# Mutating a minibinder against a Mucilaginibacter transcriptional regulator

The target is a transcriptional regulator from Mucilaginibacter.

Target sequence: MSEIKHITDFFGQAQADKRLGRVHLSLCMALSTYWQANHCRMPFRVTRKRLMELARIYSTATYHKCIKEMVAFGYIEYKPNYNYYKGTQVRLLSLN

Starting binder sequence: PSAAERREADRRYRRQQRRLERAATRVIAELPDDPEKMPRALRKFVRILLEMLREREANRAAQ

Predicted complex (target, then binder):
């Protein structure tokens, strides 16, 4: 129940937000596949290379700019980590 | 749950994962540049995701 509400709220705001363009929405869809693959639990791990491939983002500069904007706008938490076992961890945020 | 039931649940879960990834790939590749059309395209993906989550919840409730 809360999973369905959480992701519905996430995409509901994203689709209405004029600040978000094609690249942002592609990243949202790609991130949600990682979330589902992690049994709908947060945080979830991503790998930058694979995430970029799925979202069709071809520049590291574009990727990091998009991530920064998604963080600043309150859509995600993004925690890079040097620890081999933790990796880069992401949460999808819903607005209350 | 038995070992066989756990293996079946895992297979179902992986099938859902592959289904969702294929849907994301398709929708992302066809996503229009027109901002007026983007919400409709995004909703196609979201519908598939929500259907999948509702199926998962229904299966859990039914045992």
């Amino acid at each position: 129940m809360s999973e369905i509400k959480h992701i519905t709220d996430f995409f509901g705001q994203a689709q209405a937000d004029k600040r978000l363009g094609r690249v942002h929405l592609s990243l949202c869809m790609a991130l949600s596949t990682y979330w589902q693959a992690n049994h709908c639990r947060m945080p979830f791990r991503v790998t930058r290379k694979r995430l970029m491939e799925l979202a069709r983002i071809y520049s590291t500069a574009t990727y990091h700019k998009c991530i920064k904007e998604m963080v600043a706008f309150g859509y995600i938490e993004y925690k890079p980590n040097y620890n081999y076992y933790k990796g880069t961890q992401v949460r999808l945020l819903s607005l209350n | 749950p038995s070992a066989a039931e756990r293996r079946e649940a895992d297979r179902r879960y992986r099938r859902q994962q592959r289904r969702l990834e294929r849907a994301a790939t398709r929708v992302i590749a066809e996503l229009p540049d027109d901002p007026e059309k983007m919400p409709r395209a995004l909703r196609k993906f979201v519908r598939i995701l929500l259907e999948m989550l509702r199926e998962r919840e229904a299966n859990r409730a039914a045992q």

All structures and outcomes here are computed predictions, not experimental measurements.

## Candidate 1

Modeling suggests that mutating binder Leu20 to Ala costs affinity relative to the starting design, our reference. From helix 1, the leucine lies against target Thr33 and Gln36, whereas alanine reaches only Thr33. Nearby, binder Tyr13 loses its hold on target Ala37. A methyl group is probably too small to cover this part of the target helix, and the mutation is dropped.

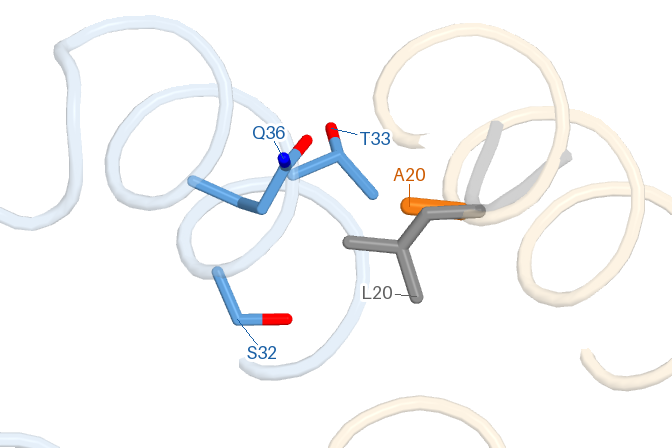
Binder Leu20 to Ala, with the old side chain gray, the new one orange, and target Ser32, Thr33 and Gln36 blue. Only one of the repeated predictions is pictured each time, with dashes for its possible hydrogen bonds; the discussion ignores those that don't recur across predictions.

## Candidate 2

Ala29 to Glu, Pro32 to Leu, Leu31 to Tyr and Met38 to Leu together give a binder predicted to be poorer than the reference. Glu29 forms a salt bridge with target Arg56, and in the loop Tyr31 hydrogen bonds to target Ser26 while Leu32 meets target Arg22 and Arg56. However, Leu38 gives up target Gly21 and Arg22, binder Ile28 leaves target Met29, and the binder's own Arg56 loses its polar links. The losses may outweigh the gains, though no single mutation can be blamed.

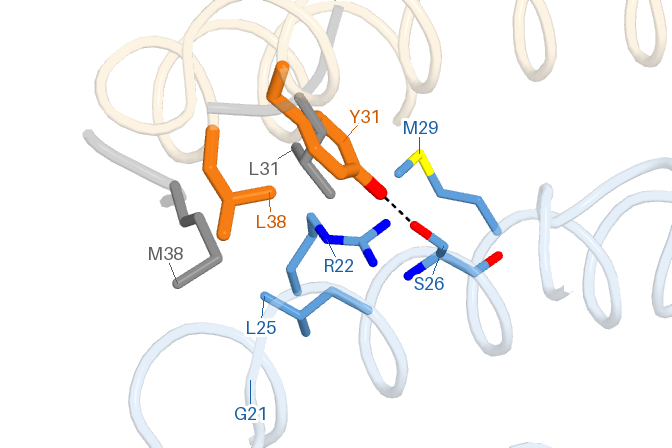
Binder Leu31 to Tyr and Met38 to Leu, with target Gly21, Arg22, Leu25, Ser26 and Met29.

## Candidate 3

With binder Gln17 to Ile, Leu31 to Asn, Arg43 to Gln and Val46 to Thr, predicted affinity worsens sharply. Leu31 normally rests against target Arg22 and Met29, its backbone hydrogen bonding to the arginine; asparagine only grazes Arg22. In helix 2, Gln43 and Thr46 almost let go of target Gln15 and Phe11, respectively. Although Ile17 adds contact with target Gln36, polar replacements facing hydrophobic target residues plausibly cost much more.

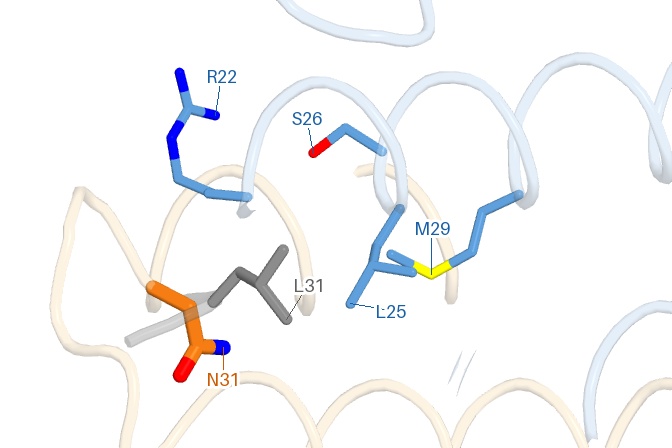
Binder Leu31 to Asn, with target Arg22, Leu25, Ser26 and Met29.

## Candidate 4

Carrying Val46 to Pro, the binder is expected to bind less well than the reference. Proline still meets target Phe11, as valine does, but binder Met38 loses target Gly21 and binder Arg56 loses its hydrogen bond to the target His39 backbone. Proline has no amide hydrogen to donate within a helix, so these changes on either side may reflect a distorted helix 2.

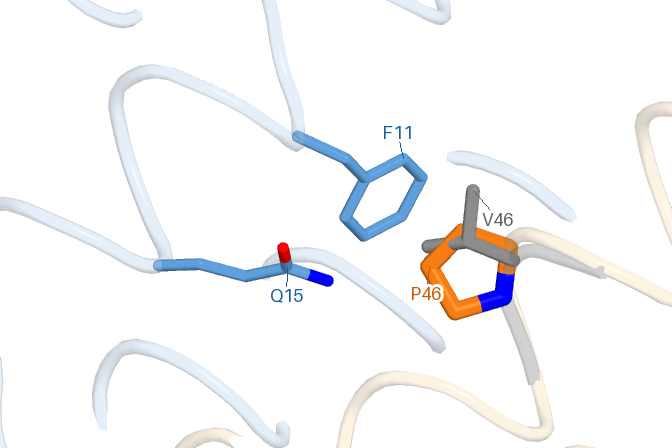
Binder Val46 to Pro, with target Phe11 and Gln15.

## Candidate 5

Binder Phe45 to His is predicted to reduce affinity greatly. The phenyl ring projects from helix 2 onto target Phe11 and Met29. Histidine keeps both neighbors and adds hydrogen bonds to target Ser32 and the Met29 backbone, so the contacts alone do not explain the drop. My inference is that the smaller, more polar ring covers this hydrophobic surface poorly and is costly to take out of water.

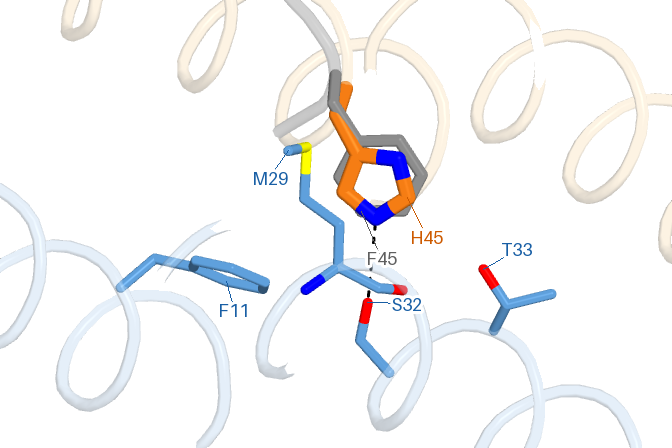
Binder Phe45 to His, with target Phe11, Met29, Ser32 and Thr33.

## Candidate 6

For modeled binding, combining binder Ile28 to Thr, Pro32 to Phe, Leu42 to Ser and Leu50 to Met is strongly detrimental. Leu42 spans target Phe11, Gln15, Leu25 and Met29, but serine engages only Gln15. Thr28 likewise surrenders target Met29 and Ala55. Phe32 picks up target Arg22 and Val23, and Met50 reaches target Ile4, yet these peripheral additions apparently cannot replace the nonpolar cover around Met29.

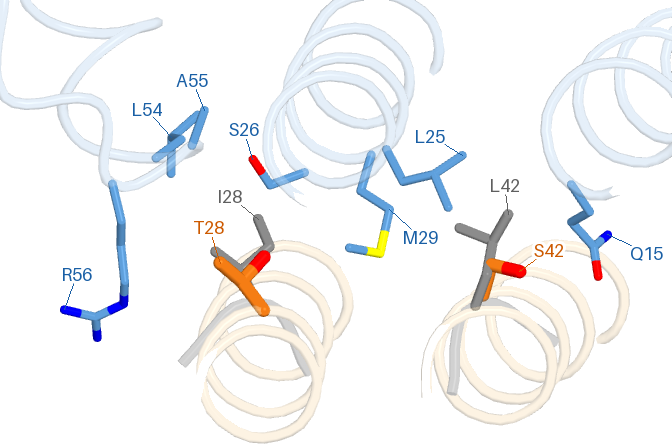
Binder Ile28 to Thr and Leu42 to Ser, with target residues including Gln15, Leu25, Met29 and Ala55.

## Candidate 7

Modeling suggests that with Gln17 to Asn, Leu49 to Tyr, Arg56 to His and Glu57 to Phe, the binder roughly retains its affinity. Tyr49 extends beyond the leucine's partner, target Trp35, to Ile7, Ser32 and Gln36. Asn17 hydrogen bonds to target Gln36, and Phe57 leans on target Glu3 and Ile4. Meanwhile His56 disengages, forfeiting the salt bridge to Glu3. Gains and losses may cancel, and the reference stays.

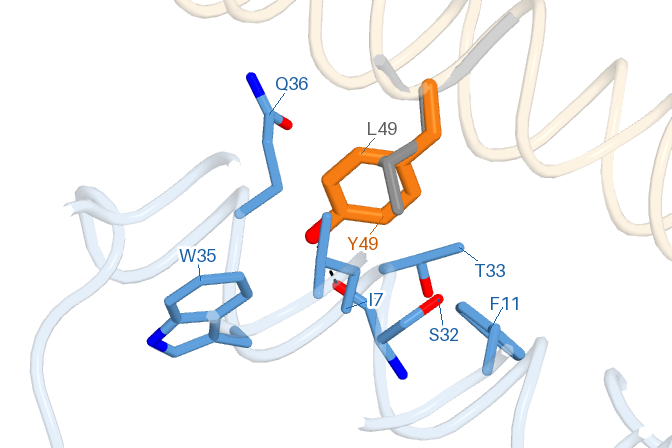
Binder Leu49 to Tyr, with target residues including Ile7, Ser32, Trp35 and Gln36.

## Candidate 8

Val46 to Ala gives a binder predicted to be on par with the reference. Alanine still touches target Phe11, and binder Arg43 gains a hydrogen bond to target Gln15. Valine's extra bulk seems dispensable, which supports the idea that proline's problem here lies in the backbone. The alanine is not carried forward.

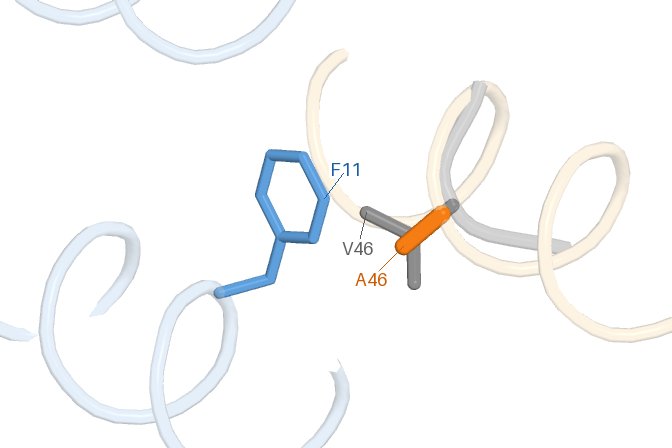
Binder Val46 to Ala, beside target Phe11.

## Candidate 9

With binder Thr25 to Tyr, Ile28 to Tyr, Leu31 to Tyr and Val46 to Ile, computed affinity falls steeply. Tyr25 finds target Arg56 and Ile46 keeps target Phe11, but Tyr28 trades target Met29 for Arg22, and Tyr31 has no lasting partner. Farther along helix 1, Tyr13 loses its hydrogen bonds to the target backbone at Ala37 and His39. The clustered rings may be too bulky for the original seating.

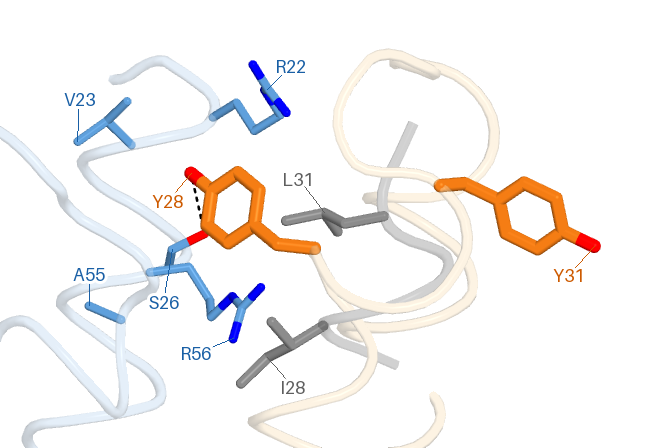
Binder Ile28 to Tyr and Leu31 to Tyr, with the old binder laid onto the new pose near target Arg22, Ser26, Ala55 and Arg56.

## Candidate 10

Carrying Pro39 to Thr, Leu42 to Phe, Phe45 to Leu and Arg56 to Ser, the binder is severely impaired in predicted binding. Position 39 stays marginal, and Phe42 keeps the leucine's partners. Leu45, however, falls short of target Phe11, Ser56 disengages, and binder Val27 and Leu31 both come off target Met29. Moving the aromatic ring from 45 to 42 may spoil the fit, though that swap is not tested alone.

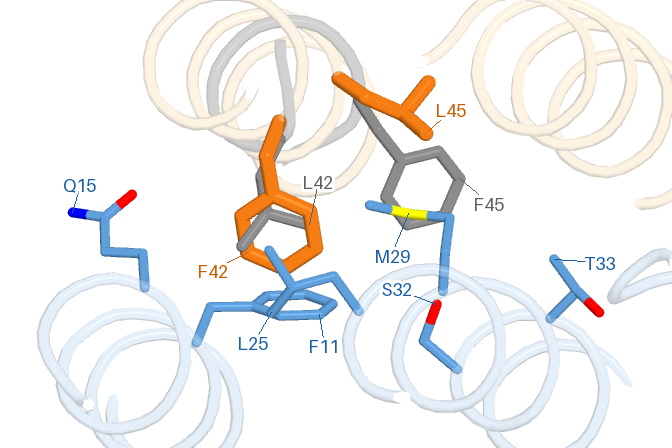
Binder Leu42 to Phe and Phe45 to Leu, with target residues including Phe11, Gln15, Leu25 and Met29.

## Candidate 11

Together, binder Gln16 to Thr, Ala29 to Gln, Phe45 to Lys and Arg54 to Leu are predicted to reduce affinity drastically. The complex cannot be modeled reliably, so there are no new contacts to interpret. I suspect Lys45, which would put a charge against target Phe11 and Met29, whereas binder positions 16 and 54 hardly participate in the reference interface.

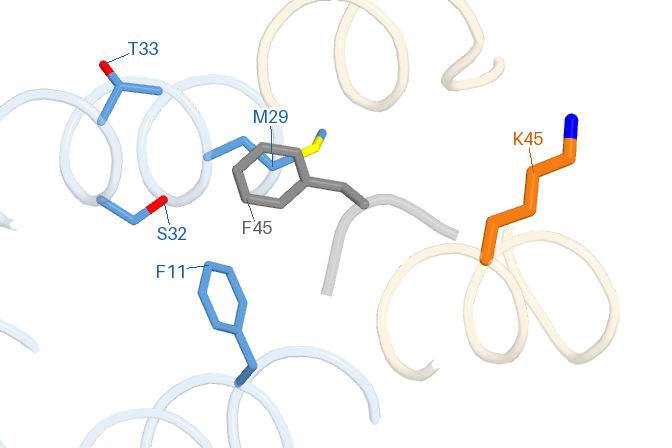
Binder Phe45 to Lys, laid onto the earlier design's pose beside target Phe11, Met29, Ser32 and Thr33.

## Candidate 12

For predicted binding, binder Phe45 to Tyr is beneficial. The ring stays against target Phe11 and Met29, and the residue now hydrogen bonds to target Ser32 and Thr33 and to the backbone at Met29 and Thr33. Binder Ala24 and Ile28 also settle against target Leu54. Unlike histidine, tyrosine seems to satisfy the polar groups beside this patch while preserving a full benzene ring over it. This candidate becomes the reference.

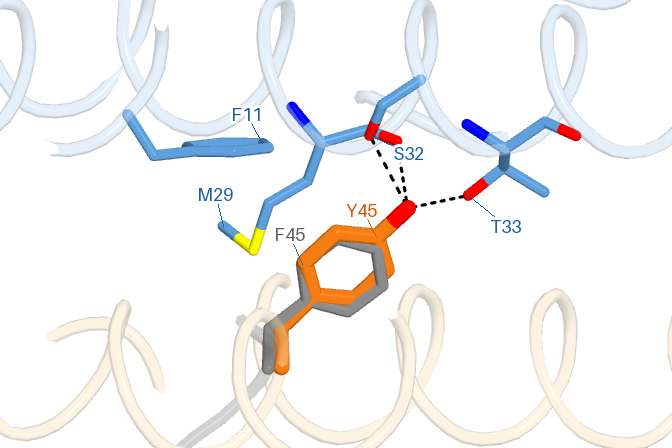
Binder Phe45 to Tyr, with target Phe11, Met29, Ser32 and Thr33.

## Candidate 13

Modeling suggests that with Gln17 to Arg, the binder keeps about the affinity of the new reference. Either side chain leans on target Ala37, and the arginine finds no salt bridge or hydrogen bond across the interface. The added charge appears to offer nothing here and is not kept.

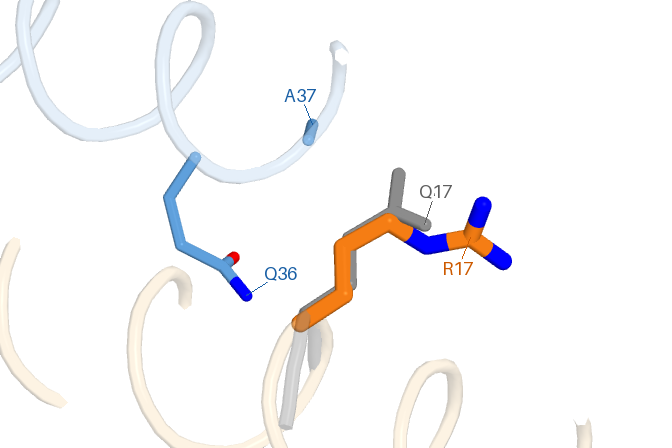
Binder Gln17 to Arg, with target Gln36 and Ala37.

## Candidate 14

Tyr13 to Phe, Leu20 to Phe, Val27 to Leu and Ala29 to Arg yield a binder expected to be about level with the reference. Phe13 loses the tyrosine's contacts with target Ala37 and His39, Phe20 keeps only target Gln36, and Leu27 merely brushes target Met29. In return, the Arg29 backbone hydrogen bonds to target Arg56, and binder Gln17 to target Gln36. Either these compensate or the lost contacts matter little. The reference is unchanged.

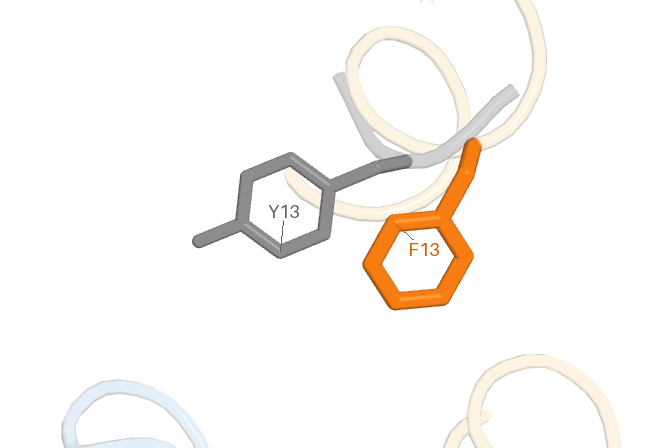
Binder Tyr13 to Phe, with the old binder laid onto the new pose and no target residue close enough to draw.

## Candidate 15

With binder Ala24 to Tyr, predicted affinity becomes much worse. The alanine tucks against target Leu54; tyrosine instead lies on target Thr33 and hydrogen bonds to Gln36. Binder Tyr13 and Gln17 lose interactions around target Ala37 and His39. The large ring probably wedges helix 1 out of position, at a price its new hydrogen bond cannot repay.

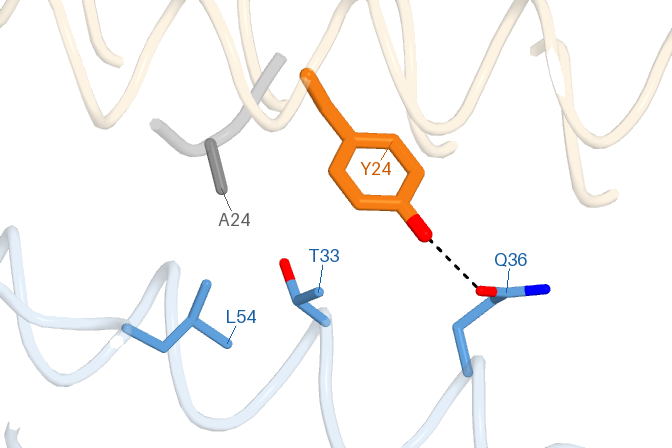
Binder Ala24 to Tyr, with target Thr33, Gln36 and Leu54.

## Candidate 16

Carrying Gln17 to Ser, Thr25 to Ser, Met38 to Leu and Arg56 to Gln, the binder is improved in modeled binding. Ser17 keeps target Ala37 and hydrogen bonds to target Gln36, as binder Tyr13 now does too. Ser25 remains peripheral. Leu38 preserves the methionine's contacts with target Gly21, Arg22 and Leu25, which it does not manage in candidate 2, while Gln56 gives up the salt bridge to target Glu3. Better engagement of Gln36 may explain the gain, but no mutation is isolated. All four pass into the new reference.

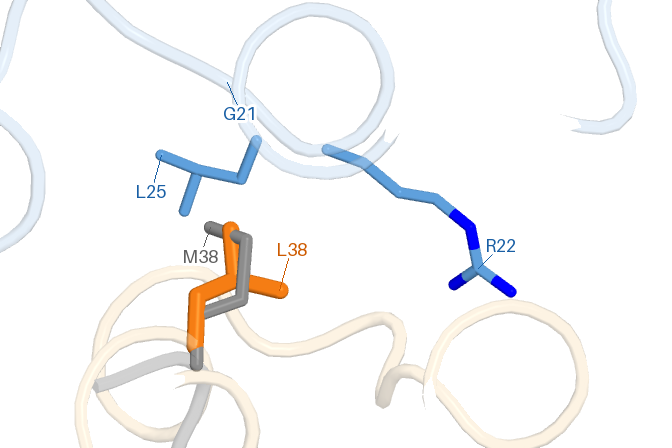
Binder Met38 to Leu, with target Gly21, Arg22 and Leu25.

## Candidate 17

Binder Ser17 to Gln, Ile28 to Glu, Leu31 to Glu and Tyr45 to Leu are together predicted to reduce affinity severely. No trustworthy arrangement of the complex emerges, so we can reason only from the reference. The glutamates would bring charge to the hydrophobic surface around target Met29, and Leu45 could not supply the tyrosine's ring or hydroxyl. None of the mutations is kept.

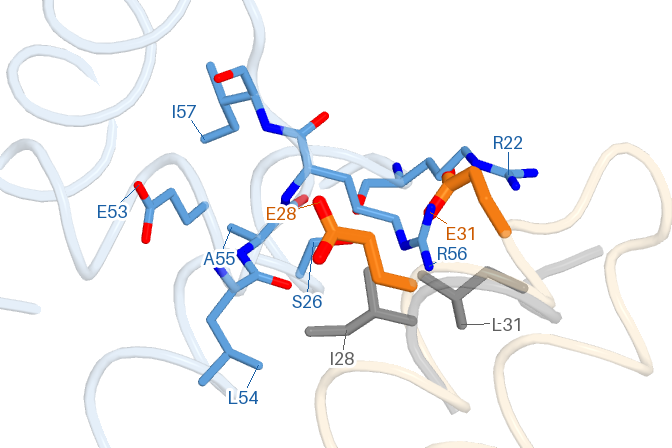
Binder Ile28 to Glu and Leu31 to Glu, laid onto the earlier design's pose near target Arg22, Ser26, Leu54, Ala55 and Arg56.

## What the predictions favor

The best design overall is candidate 16, which differs from the start by Gln17 to Ser, Thr25 to Ser, Met38 to Leu, Phe45 to Tyr and Arg56 to Gln. It is predicted to bind better than the starting design, with a confidently modeled interface.

Final binder sequence: PSAAERREADRRYRRQSRRLERAASRVIAELPDDPEKLPRALRKYVRILLEMLREQEANRAAQ

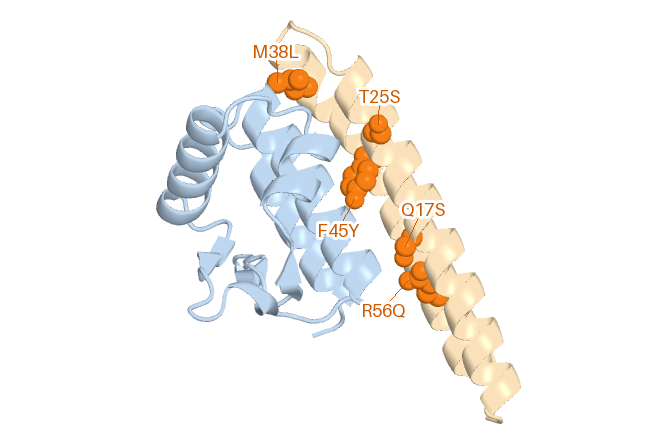
The final complex, with the target pale blue, the binder pale orange and the side chains that differ from the start as orange spheres.

The predictions favor a binder that surrounds target Met29 and covers neighboring Phe11 and Leu25 with well-fitted hydrophobic side chains. Binder Ile28, Leu31 and Leu42 appear to carry much of this, although they are changed only in combinations. The clearest preference is at binder position 45, where tyrosine joins aromatic cover with hydrogen bonds to target Ser32 and Thr33.

Around that center, the models prefer a substantial nonpolar residue at binder position 20 and a small one at 24, and they accept valine or alanine at 46. The edges are more forgiving: binder position 17 takes several polar side chains, with serine bonding to target Gln36 in the best design, and the salt bridge from binder position 56 can be given up.

The predictions argue against polar or charged replacements at binder positions 28, 31 and 42, histidine and probably nonaromatic residues at 45, a bulky ring at 24 and probably at 28 or 31, and proline in the middle of helix 2. Extra hydrogen bonds seem to help only when the hydrophobic fit survives.